Side-chain replacements in a nanobody modelled against a DUF2958 domain protein

The starting design is a 121-residue nanobody (VHH) for which the prediction finds no reliable placement on its target, a DUF2958 domain-containing protein from Pseudomonadota. All structures and binding outcomes described here are computed, not measured.

Target sequence: MTTLLNDTLRAQLRANSLFAAENHRFDPPPVVKLFTPNAGATWLLSELDAEDIAFGLCDLGMGFPELGFVSLAELEAFRGHWGLPIERDLHFIADKPLSAYAREAHLAGRIVA

Starting nanobody sequence: QVQLVESGGGMVQPGGSLRLSCAASGFTFDRYSMSWVRRAPGKGPEWVSTIYDYRGFISYAESVEGRFTISRDNAKNTLYLQMNSLKPEDTALYYCAKLNPSPSDGPLEYWGQGTQVTVSS

Folding the sequences together gives this model.
């Protein structure tokens, strides 16, 4: 019954989503880092809407990280090559806005977090 | 099915200008960031620029900032790259690219066929 997001993380992600709906230039730090354990895939998420669609910086390990939307249900259901689920980085603490992570990621070809 | 078709390339002298277009279909265009990527002869792909409609975020590689302008027209499902002050180093095959942010099965990255830009005297 382990989920990727606890109640505290969900609350912050939803609060960001509500504020973003009314403030188009809103640029919060990402709330959570998710990753594939054997992988090159990483997500820095800042928002989660009422339909559980997350927004954030997405890096699928192909050298081209991009901002986008992804279903939380799809992230929770994903199983990698060896059946490993996506995991949350328990030590992640954002130190800059999501847009700053995105600019750095474009220059590096990967998320640096 | 996602399709990306680049056009607008050609031969131009140094200092010249070109405008590239990318016609997109098969997905909800305005929900995705779009990128230009280029591949010079004998080199791997190099990121050029990205535009995110959702937050109005635009970014450029250092080598093109100030000379290139990315834009999009969501009503026409079209991505653009205005290239000014072109240099021989800008010679490459230019692709528009769409990333799939979802880990679902299927293509993780979509590219068009590319459009050739050649900058020489």
């Amino acid at each position: 019954m382990t989920t990727l997001l606890n109640d505290t993380l969900r609350a912050q992600l939803r609060a960001n989503s509500l504020f973003a709906a009314e403030n188009h230039r809103f640029d919060p730090p990402p709330v959570v880092k998710l990753f594939t354990p054997n992988a090159g895939a990483t997500w820095l998420l800042s928002e989660l809407d009422a339909e559980d669609i997350a927004f954030g910086l997405c890096d699928l390990g192909m050298g081209f990280p991009e901002l986008g939307f992804v279903s939380l249900a799809e992230l929770e259901a994903f199983r990698g090559h060896w059946g490993l689920p996506i995991e949350r980085d328990l030590h992640f603490i954002a130190d800059k806005p999501l847009s700053a992570y995105a600019r750095e990621a474009h220059l590096a070809g990967r998320i640096v977090a | 099915q996602v399709q990306l078709v680049e056009s607008g390339g050609g031969m131009v002298q140094p200092g010249g200008s070109l405008r590239l277009s990318c016609a997109a279909s098969g997905f909800t265009f305005d929900r995705y960031s779009m990128s230009w990527v280029r591949r010079a002869p004998g080199k791997g792909p190099e990121w050029v620029s990205t535009i995110y409609d959702y937050r109005g975020f635009i970014s450029y590689a250092e080598s093109v900032e100030g000379r290139f302008t990315i834009s999009r027209d969501n009503a026409k499902n079209t991505l653009y790259l205005q290239m000014n002050s072109l240099k021989p180093e800008d010679t490459a095959l230019y692709y528009c690219a769409k990333l799939n942010p979802s880990p679902s099965d299927g293509p993780l990255e979509y590219w068009g066929q590319g459009t050739q830009v050649t900058v020489s005297s």

Residues are numbered sequentially along each chain, not by an antibody scheme. Each step makes one or two replacements in the parent, meaning the best design up to that point, and is compared with it. CDR1, CDR2 and CDR3 are the nanobody's three variable loops.

1. Ser33→Arg, in CDR1, comes out behind the starting design in the prediction. A small hydroxyl side chain gives way to a long, positively charged one. Neither design has a dependable position on the target, so no particular contact accounts for the loss.

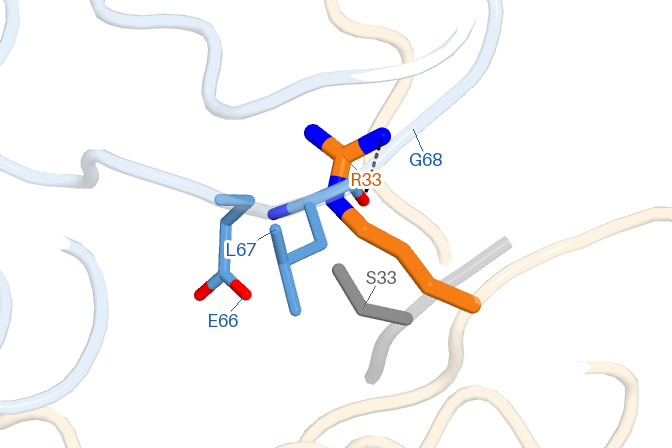
Ser33→Arg beside target Glu66, Leu67 and Gly68, with the old side chain in gray, the new one in orange and target residues in blue. These views use one predicted model apiece and draw its polar contacts as dashes; only those that persist from model to model count as bonds in the text.

2. Arg31→Leu/Pro103→Asp also falls behind. The pair removes a positive charge from CDR1 and exchanges a rigid, nonpolar ring in CDR3 for a carboxylate. The binding geometry remains uncertain, and the effects of the two replacements cannot be separated.

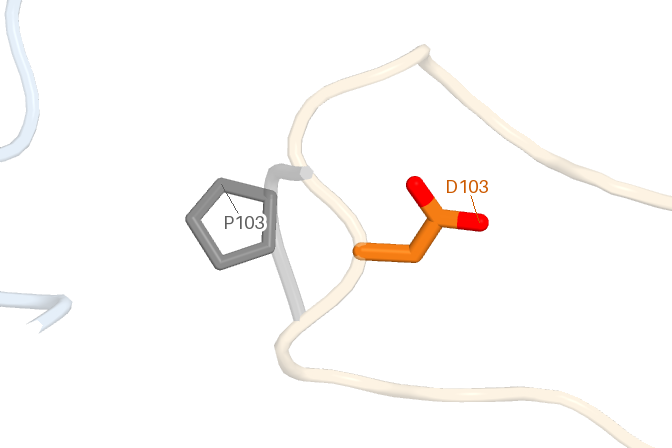
Pro103→Asp, with the old binder laid onto the new pose and no target residue near enough to be drawn.

3. With Ser33→Asn/Tyr52→His, the prediction puts the variant behind the parent. CDR1 gains an amide somewhat larger than serine, while CDR2 receives a smaller, more polar ring. There are no trustworthy contacts from which to assign the cost to either.

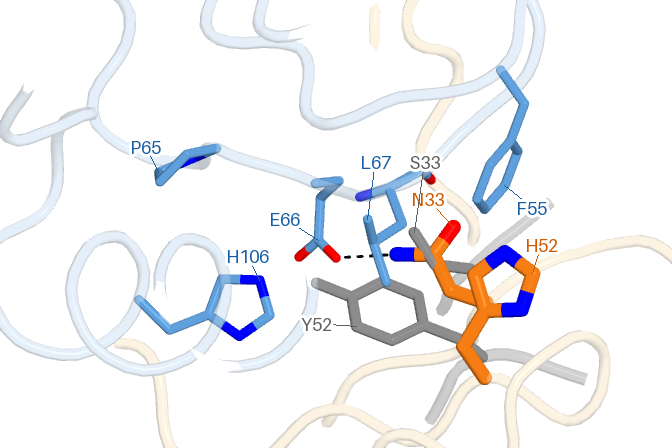
Ser33→Asn/Tyr52→His with target Phe55, Glu66, Leu67 and His106.

4. Ser33→Lys comes out behind, again without a settled placement. Lysine and arginine have now each lost ground as single replacements, which suggests that length, positive charge or both are unwelcome at this CDR1 position.

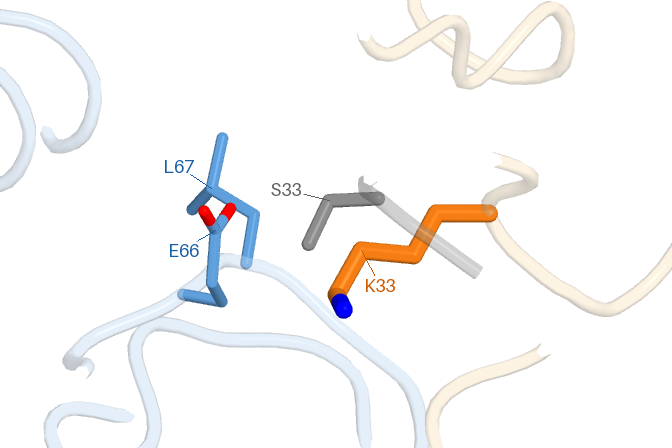
Ser33→Lys next to target Glu66 and Leu67.

5. The pair Ser33→Tyr/Tyr52→Phe ranks behind the parent. It adds a bulky ring to CDR1 and removes only a hydroxyl from CDR2. Crowding at position 33 would agree with the earlier steps, but the complex is too poorly defined to show it, and either replacement could contribute.

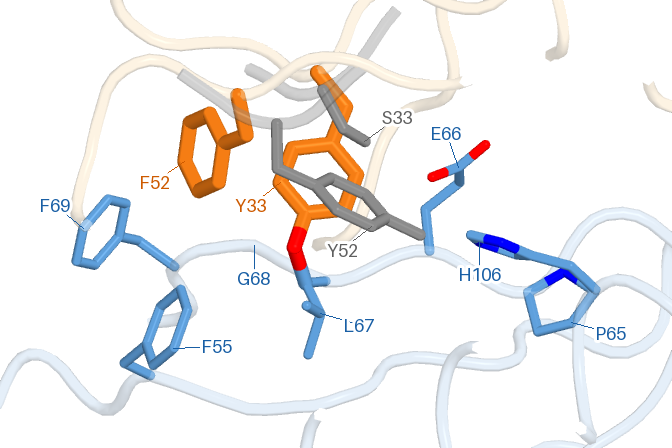
Ser33→Tyr/Tyr52→Phe among target Phe55, Glu66, Leu67 and Phe69.

6. Arg55→Gln, in CDR2, comes out about level with the parent. Whereas the arginine has no assignable partners, the neutral glutamine is modelled forming hydrogen bonds to the backbone of target Ala20, Arg25 and Phe26. An amide suits such bonds because it can both donate and accept them, yet they bring no clear predicted advantage, and the replacement is not kept.

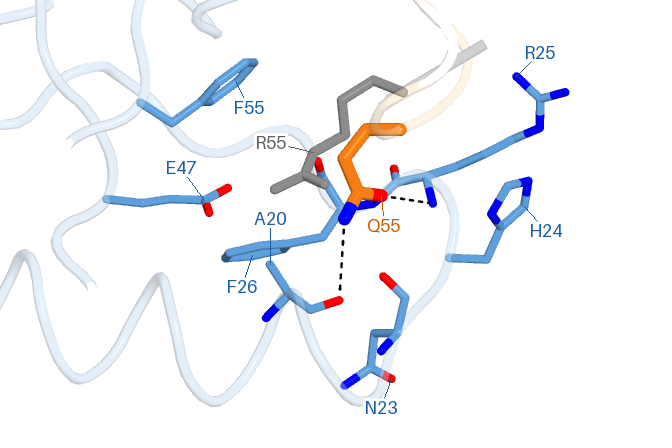
Arg55→Gln with target Ala20, Arg25, Phe26, Glu47 and Phe55.

7. Tyr54→Leu/Leu99→Ile leaves the prediction essentially unchanged. An aromatic side chain in CDR2 becomes aliphatic, and a leucine in CDR3 becomes its β-branched isomer. Both sites keep hydrophobic character, but with neither design firmly placed, the tie says little about their fit.

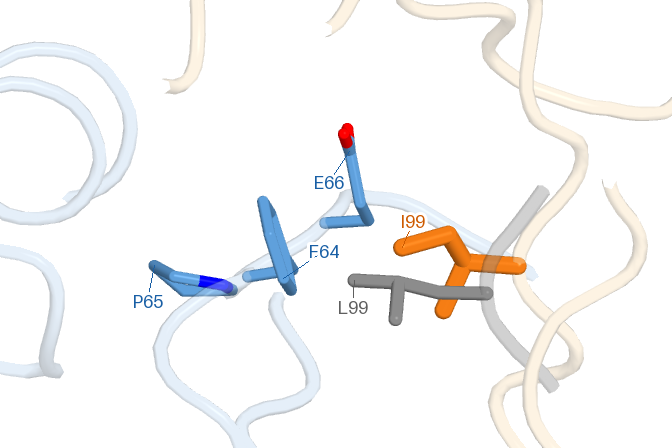
Leu99→Ile near target Phe64, Pro65 and Glu66.

8. The variant carrying Tyr52→Ser/Pro103→Ile finishes behind, and no reliable contacts explain why. CDR2 loses an aromatic ring and CDR3 loses a backbone constraint. As in step 2, removal of Pro103 accompanies a setback, although in both cases a second replacement clouds the reading.

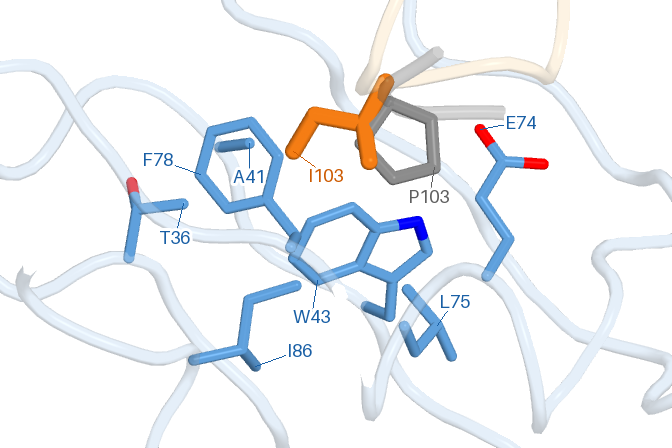
Pro103→Ile with target Trp43, Glu74, Leu75, Phe78 and Ile86.

9. Ser33→Ala/Tyr54→Arg runs about even with the parent and is not carried forward. The placement stays unresolved. Alanine, unlike the other residues tried at position 33, is no larger than serine, so the result is compatible with a preference for a small side chain there, unless the arginine in CDR2 is masking a cost.

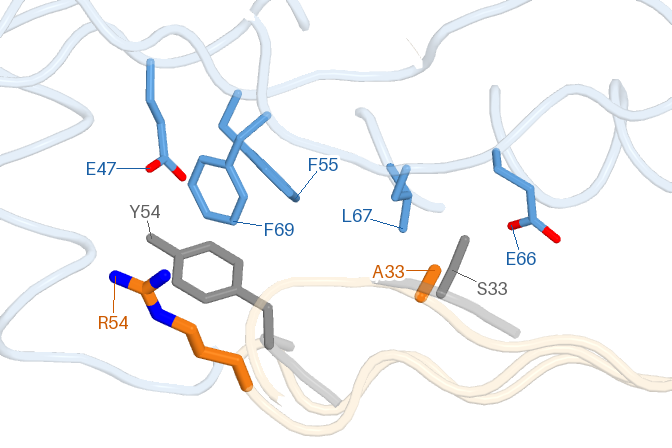
Ser33→Ala/Tyr54→Arg beside target Glu47, Phe55, Glu66, Leu67 and Phe69.

10. Phe57→Gln/Glu109→Asp comes out behind in the prediction. The first replacement trades a hydrophobic ring in CDR2 for a polar amide, and the second shortens an acidic CDR3 side chain while keeping its charge. Lost nonpolar surface is a possible cause, though neither model is secure enough to confirm it.

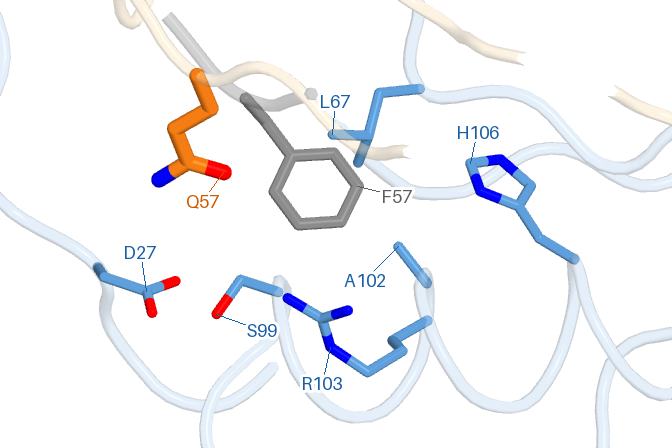
Phe57→Gln with target Leu67, Ser99, Ala102, Arg103 and His106.

11. Making Ser33→Asp/Tyr54→Phe puts the design behind the parent. Position 33 takes a negative charge, and position 54 keeps its ring without the hydroxyl. Contacts remain undefined, but designs with either sign of charge at position 33 have now fared worse than the one with serine.

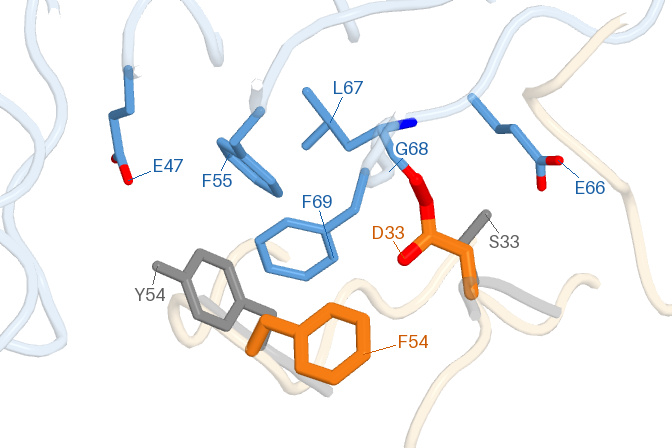
Ser33→Asp/Tyr54→Phe near target Glu47, Phe55, Glu66 and Phe69.

12. Asp53→Pro, in CDR2, trails the parent, which is still the starting design. Proline removes a backbone hydrogen-bond donor and restricts the shapes a loop can take. The penalty may therefore arise within CDR2 itself, an inference that the uncertain interface cannot test.

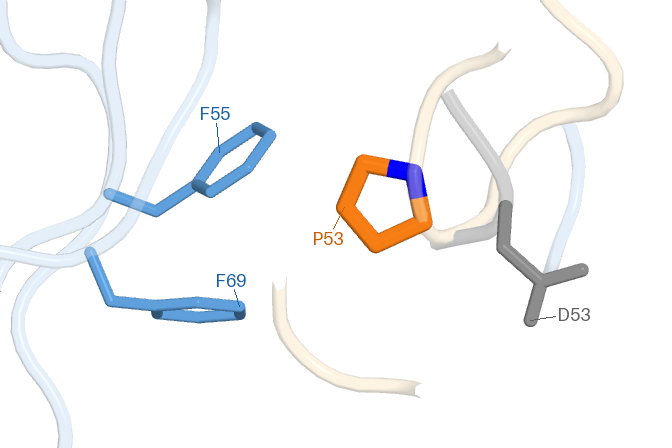
Asp53→Pro beside target Phe55 and Phe69.

13. For Ile58→Leu/Leu108→Asp, the prediction is roughly a tie, and the parent is retained. The CDR2 replacement is conservative, whereas the CDR3 one turns a hydrophobic side chain into an acid. Neither design docks convincingly, so Leu108 may simply have little contribution to lose.

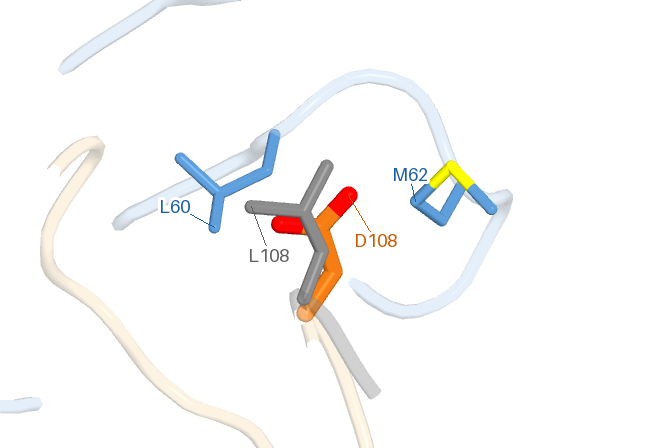
Leu108→Asp near target Leu60 and Met62.

14. Leu108→His/Glu109→Ile, at adjacent CDR3 positions, comes out far ahead in the prediction and becomes the parent. The previously unsettled nanobody now takes a defined position, with its His108 lying against target Leu60 and Met62 and its Ile109 against target Met62 and Phe64. These target residues form a hydrophobic stretch of loop, which plausibly suits isoleucine much better than a glutamate that must shed water to approach it. Histidine can offer the same patch a flat ring face. Neither replacement is tested alone, so the gain belongs to the pair.

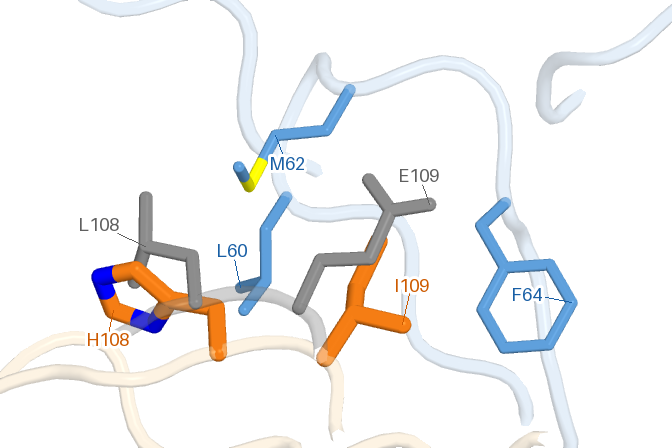
Leu108→His/Glu109→Ile with target Leu60, Met62 and Phe64.

15. Tyr52→Val, in CDR2, comes out about level with the new parent and is not kept. Valine touches target Phe55 and Leu67, as tyrosine does. Nearby, binder Tyr54 gains a hydrogen bond to target Glu47 and contact with both Glu47 and Phe55. The large ring at position 52 thus appears dispensable, perhaps because its neighbour makes up for the lost bulk.

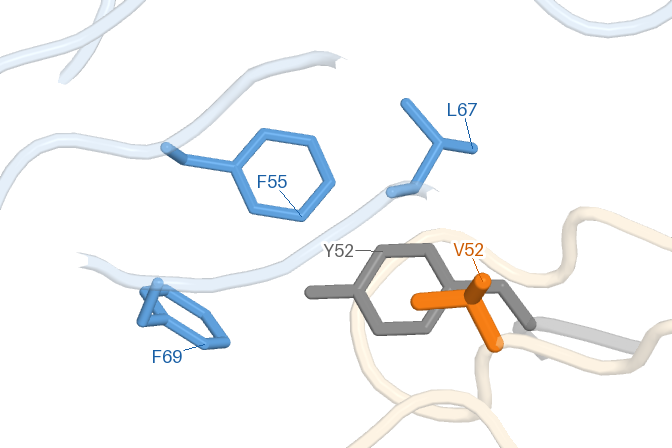
Tyr52→Val beside target Phe55, Leu67 and Phe69.

16. Ser33→Arg, now made in the parent carrying His108 and Ile109, comes out far behind. The parent's serine forms a hydrogen bond to the backbone of target Leu67, whereas with arginine the nanobody no longer has a reliable placement. A serine within reach of the target's main chain probably leaves little room for anything longer. That reading also fits the earlier setbacks with larger residues and the tie with alanine.

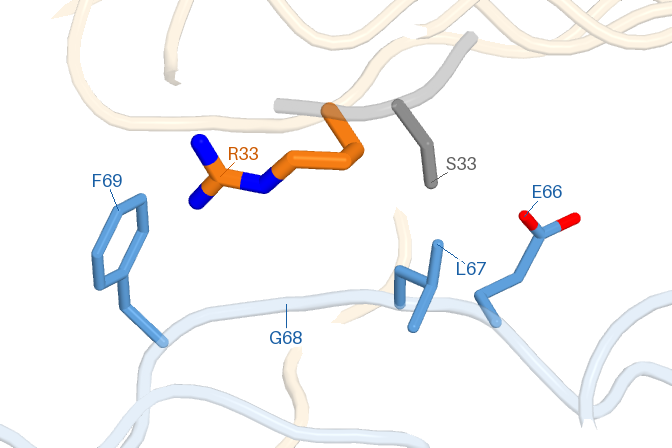
Ser33→Arg with target Glu66, Leu67, Gly68 and Phe69.

17. Arg55→Ile, in CDR2, moves the design ahead in the prediction and is carried forward. The arginine makes a salt bridge with target Glu47 and rests on target Phe55. Isoleucine gives up the salt bridge but contacts target Phe55, Leu67 and Ser99, suggesting that a compact hydrophobe suits this largely nonpolar spot. Merely removing the charge, with glutamine in step 6, does not help the starting design. Elsewhere, binder Tyr54 gains a hydrogen bond to target Glu47, and binder Ser33 loses its bond to the target's Leu67 backbone. Contact with target Phe64 shifts from binder Ser35 and Ala97 to Val37 and Pro45, so the effect may not be purely local.

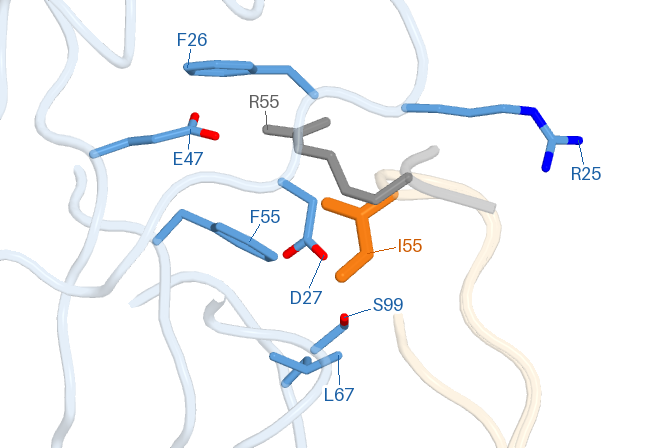
Arg55→Ile among target Glu47, Phe55, Leu67 and Ser99.

18. With Tyr52→Asn/Gly56→Asp, both in CDR2, the variant comes out far ahead and takes over as the parent. Gly56 only grazes target Arg25, whereas Asp56 forms a salt bridge with it. Asn52 stays against target Leu67 but lacks the tyrosine's contact with target Phe55. Binder Ser33 regains its hydrogen bond to the Leu67 backbone and now leans on target Glu66 instead of hydrogen bonding to it, while target Phe64 returns to binder Ser35 from Val37 and Pro45. The new charge pair is an attractive explanation, and a smaller residue at position 52 may let the loops settle differently. Valine alone gives no gain there, however, and no variant isolates either of the present replacements.

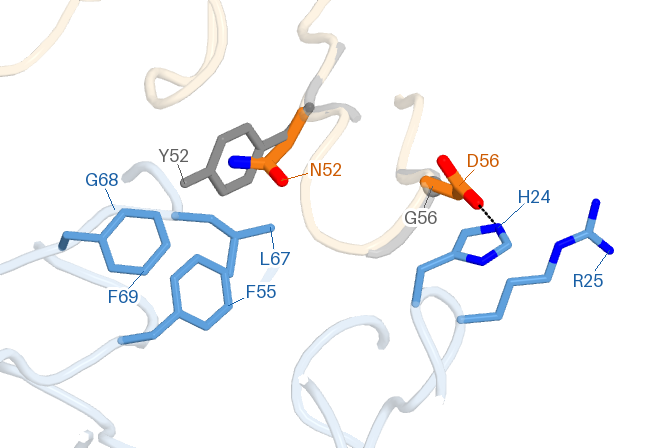
Tyr52→Asn/Gly56→Asp with target Arg25, Phe55, Leu67 and Phe69.

19. Phe57→Ser/Ser59→Glu, also in CDR2, falls behind in the prediction. In the parent, Phe57 lies across target Leu67 and the helical residues Ser99, Ala102, Arg103 and His106, while serine in its place makes no lasting contact. Glu59 meets target Arg103 in a salt bridge, but Ser59's hydrogen bond and contact with target His106 are lost, as is the bond from the backbone of binder Ile58 to Arg103. The added charge pair apparently cannot repay these losses. Step 10 likewise suggests that the ring matters, though it too involves a second replacement.

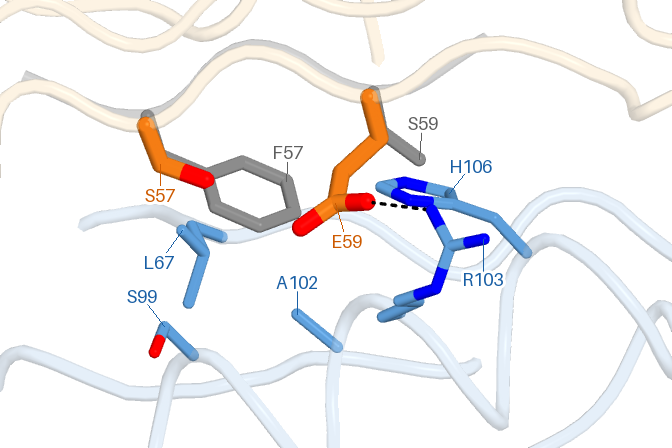
Phe57→Ser/Ser59→Glu beside target Leu67, Ser99, Ala102, Arg103 and His106.

The best design overall is that of step 18, which carries Tyr52→Asn/Arg55→Ile/Gly56→Asp/Leu108→His/Glu109→Ile. It comes out far ahead of the starting design in the prediction, and its interface is modelled with confidence.

Final nanobody sequence: QVQLVESGGGMVQPGGSLRLSCAASGFTFDRYSMSWVRRAPGKGPEWVSTINDYIDFISYAESVEGRFTISRDNAKNTLYLQMNSLKPEDTALYYCAKLNPSPSDGPHIYWGQGTQVTVSS

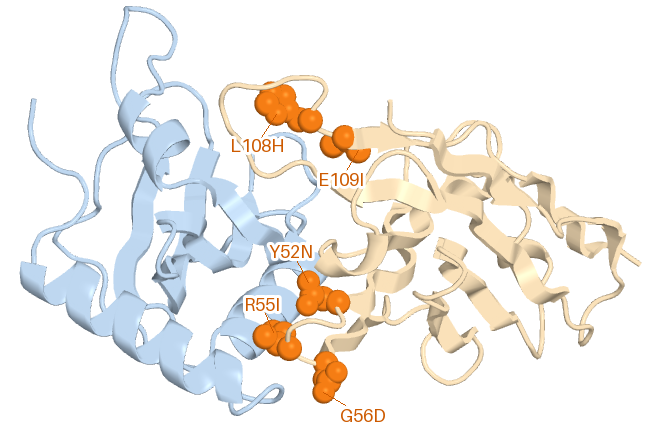
The whole final complex, with the target in pale blue, the binder in pale orange and the side chains that differ from the start as orange spheres.

Against this target, the predictions favor covering several nonpolar patches and pairing the polar groups beside them. The target loop bearing Leu60, Met62 and Phe64 is best served by the binder combination of His108 and Ile109, a ring and a branched hydrophobe, with binder Ala97 and Leu99 adding to the cover. In CDR2, they favor a compact hydrophobe at position 55 against target Phe55 and Leu67, an aromatic ring at 57 along the target helix, and an acid at 56 facing target Arg25, together with asparagine at 52. Binder position 33 is best kept small, with serine able to bond to the target backbone.

Other contacts appear in the final model but are less well tested. Binder Pro103 sits among target Trp43, Leu75, Phe78 and Ile86. Hydroxyl side chains supply hydrogen bonds, from binder Ser35 and Thr50 to target Glu66, Tyr54 to target Glu47, Ser59 to target His106 and Ser102 to target Glu74. Binder Asp105 also lies near Glu74, a possible repulsion that no step examines.

The predictions argue against long, basic side chains at binder position 33 and proline at 53 and, on the evidence of paired replacements only, against other enlargements at 33 and the removal of Phe57 or Pro103. They do not favor a salt bridge obtained at the expense of broad hydrophobic contact.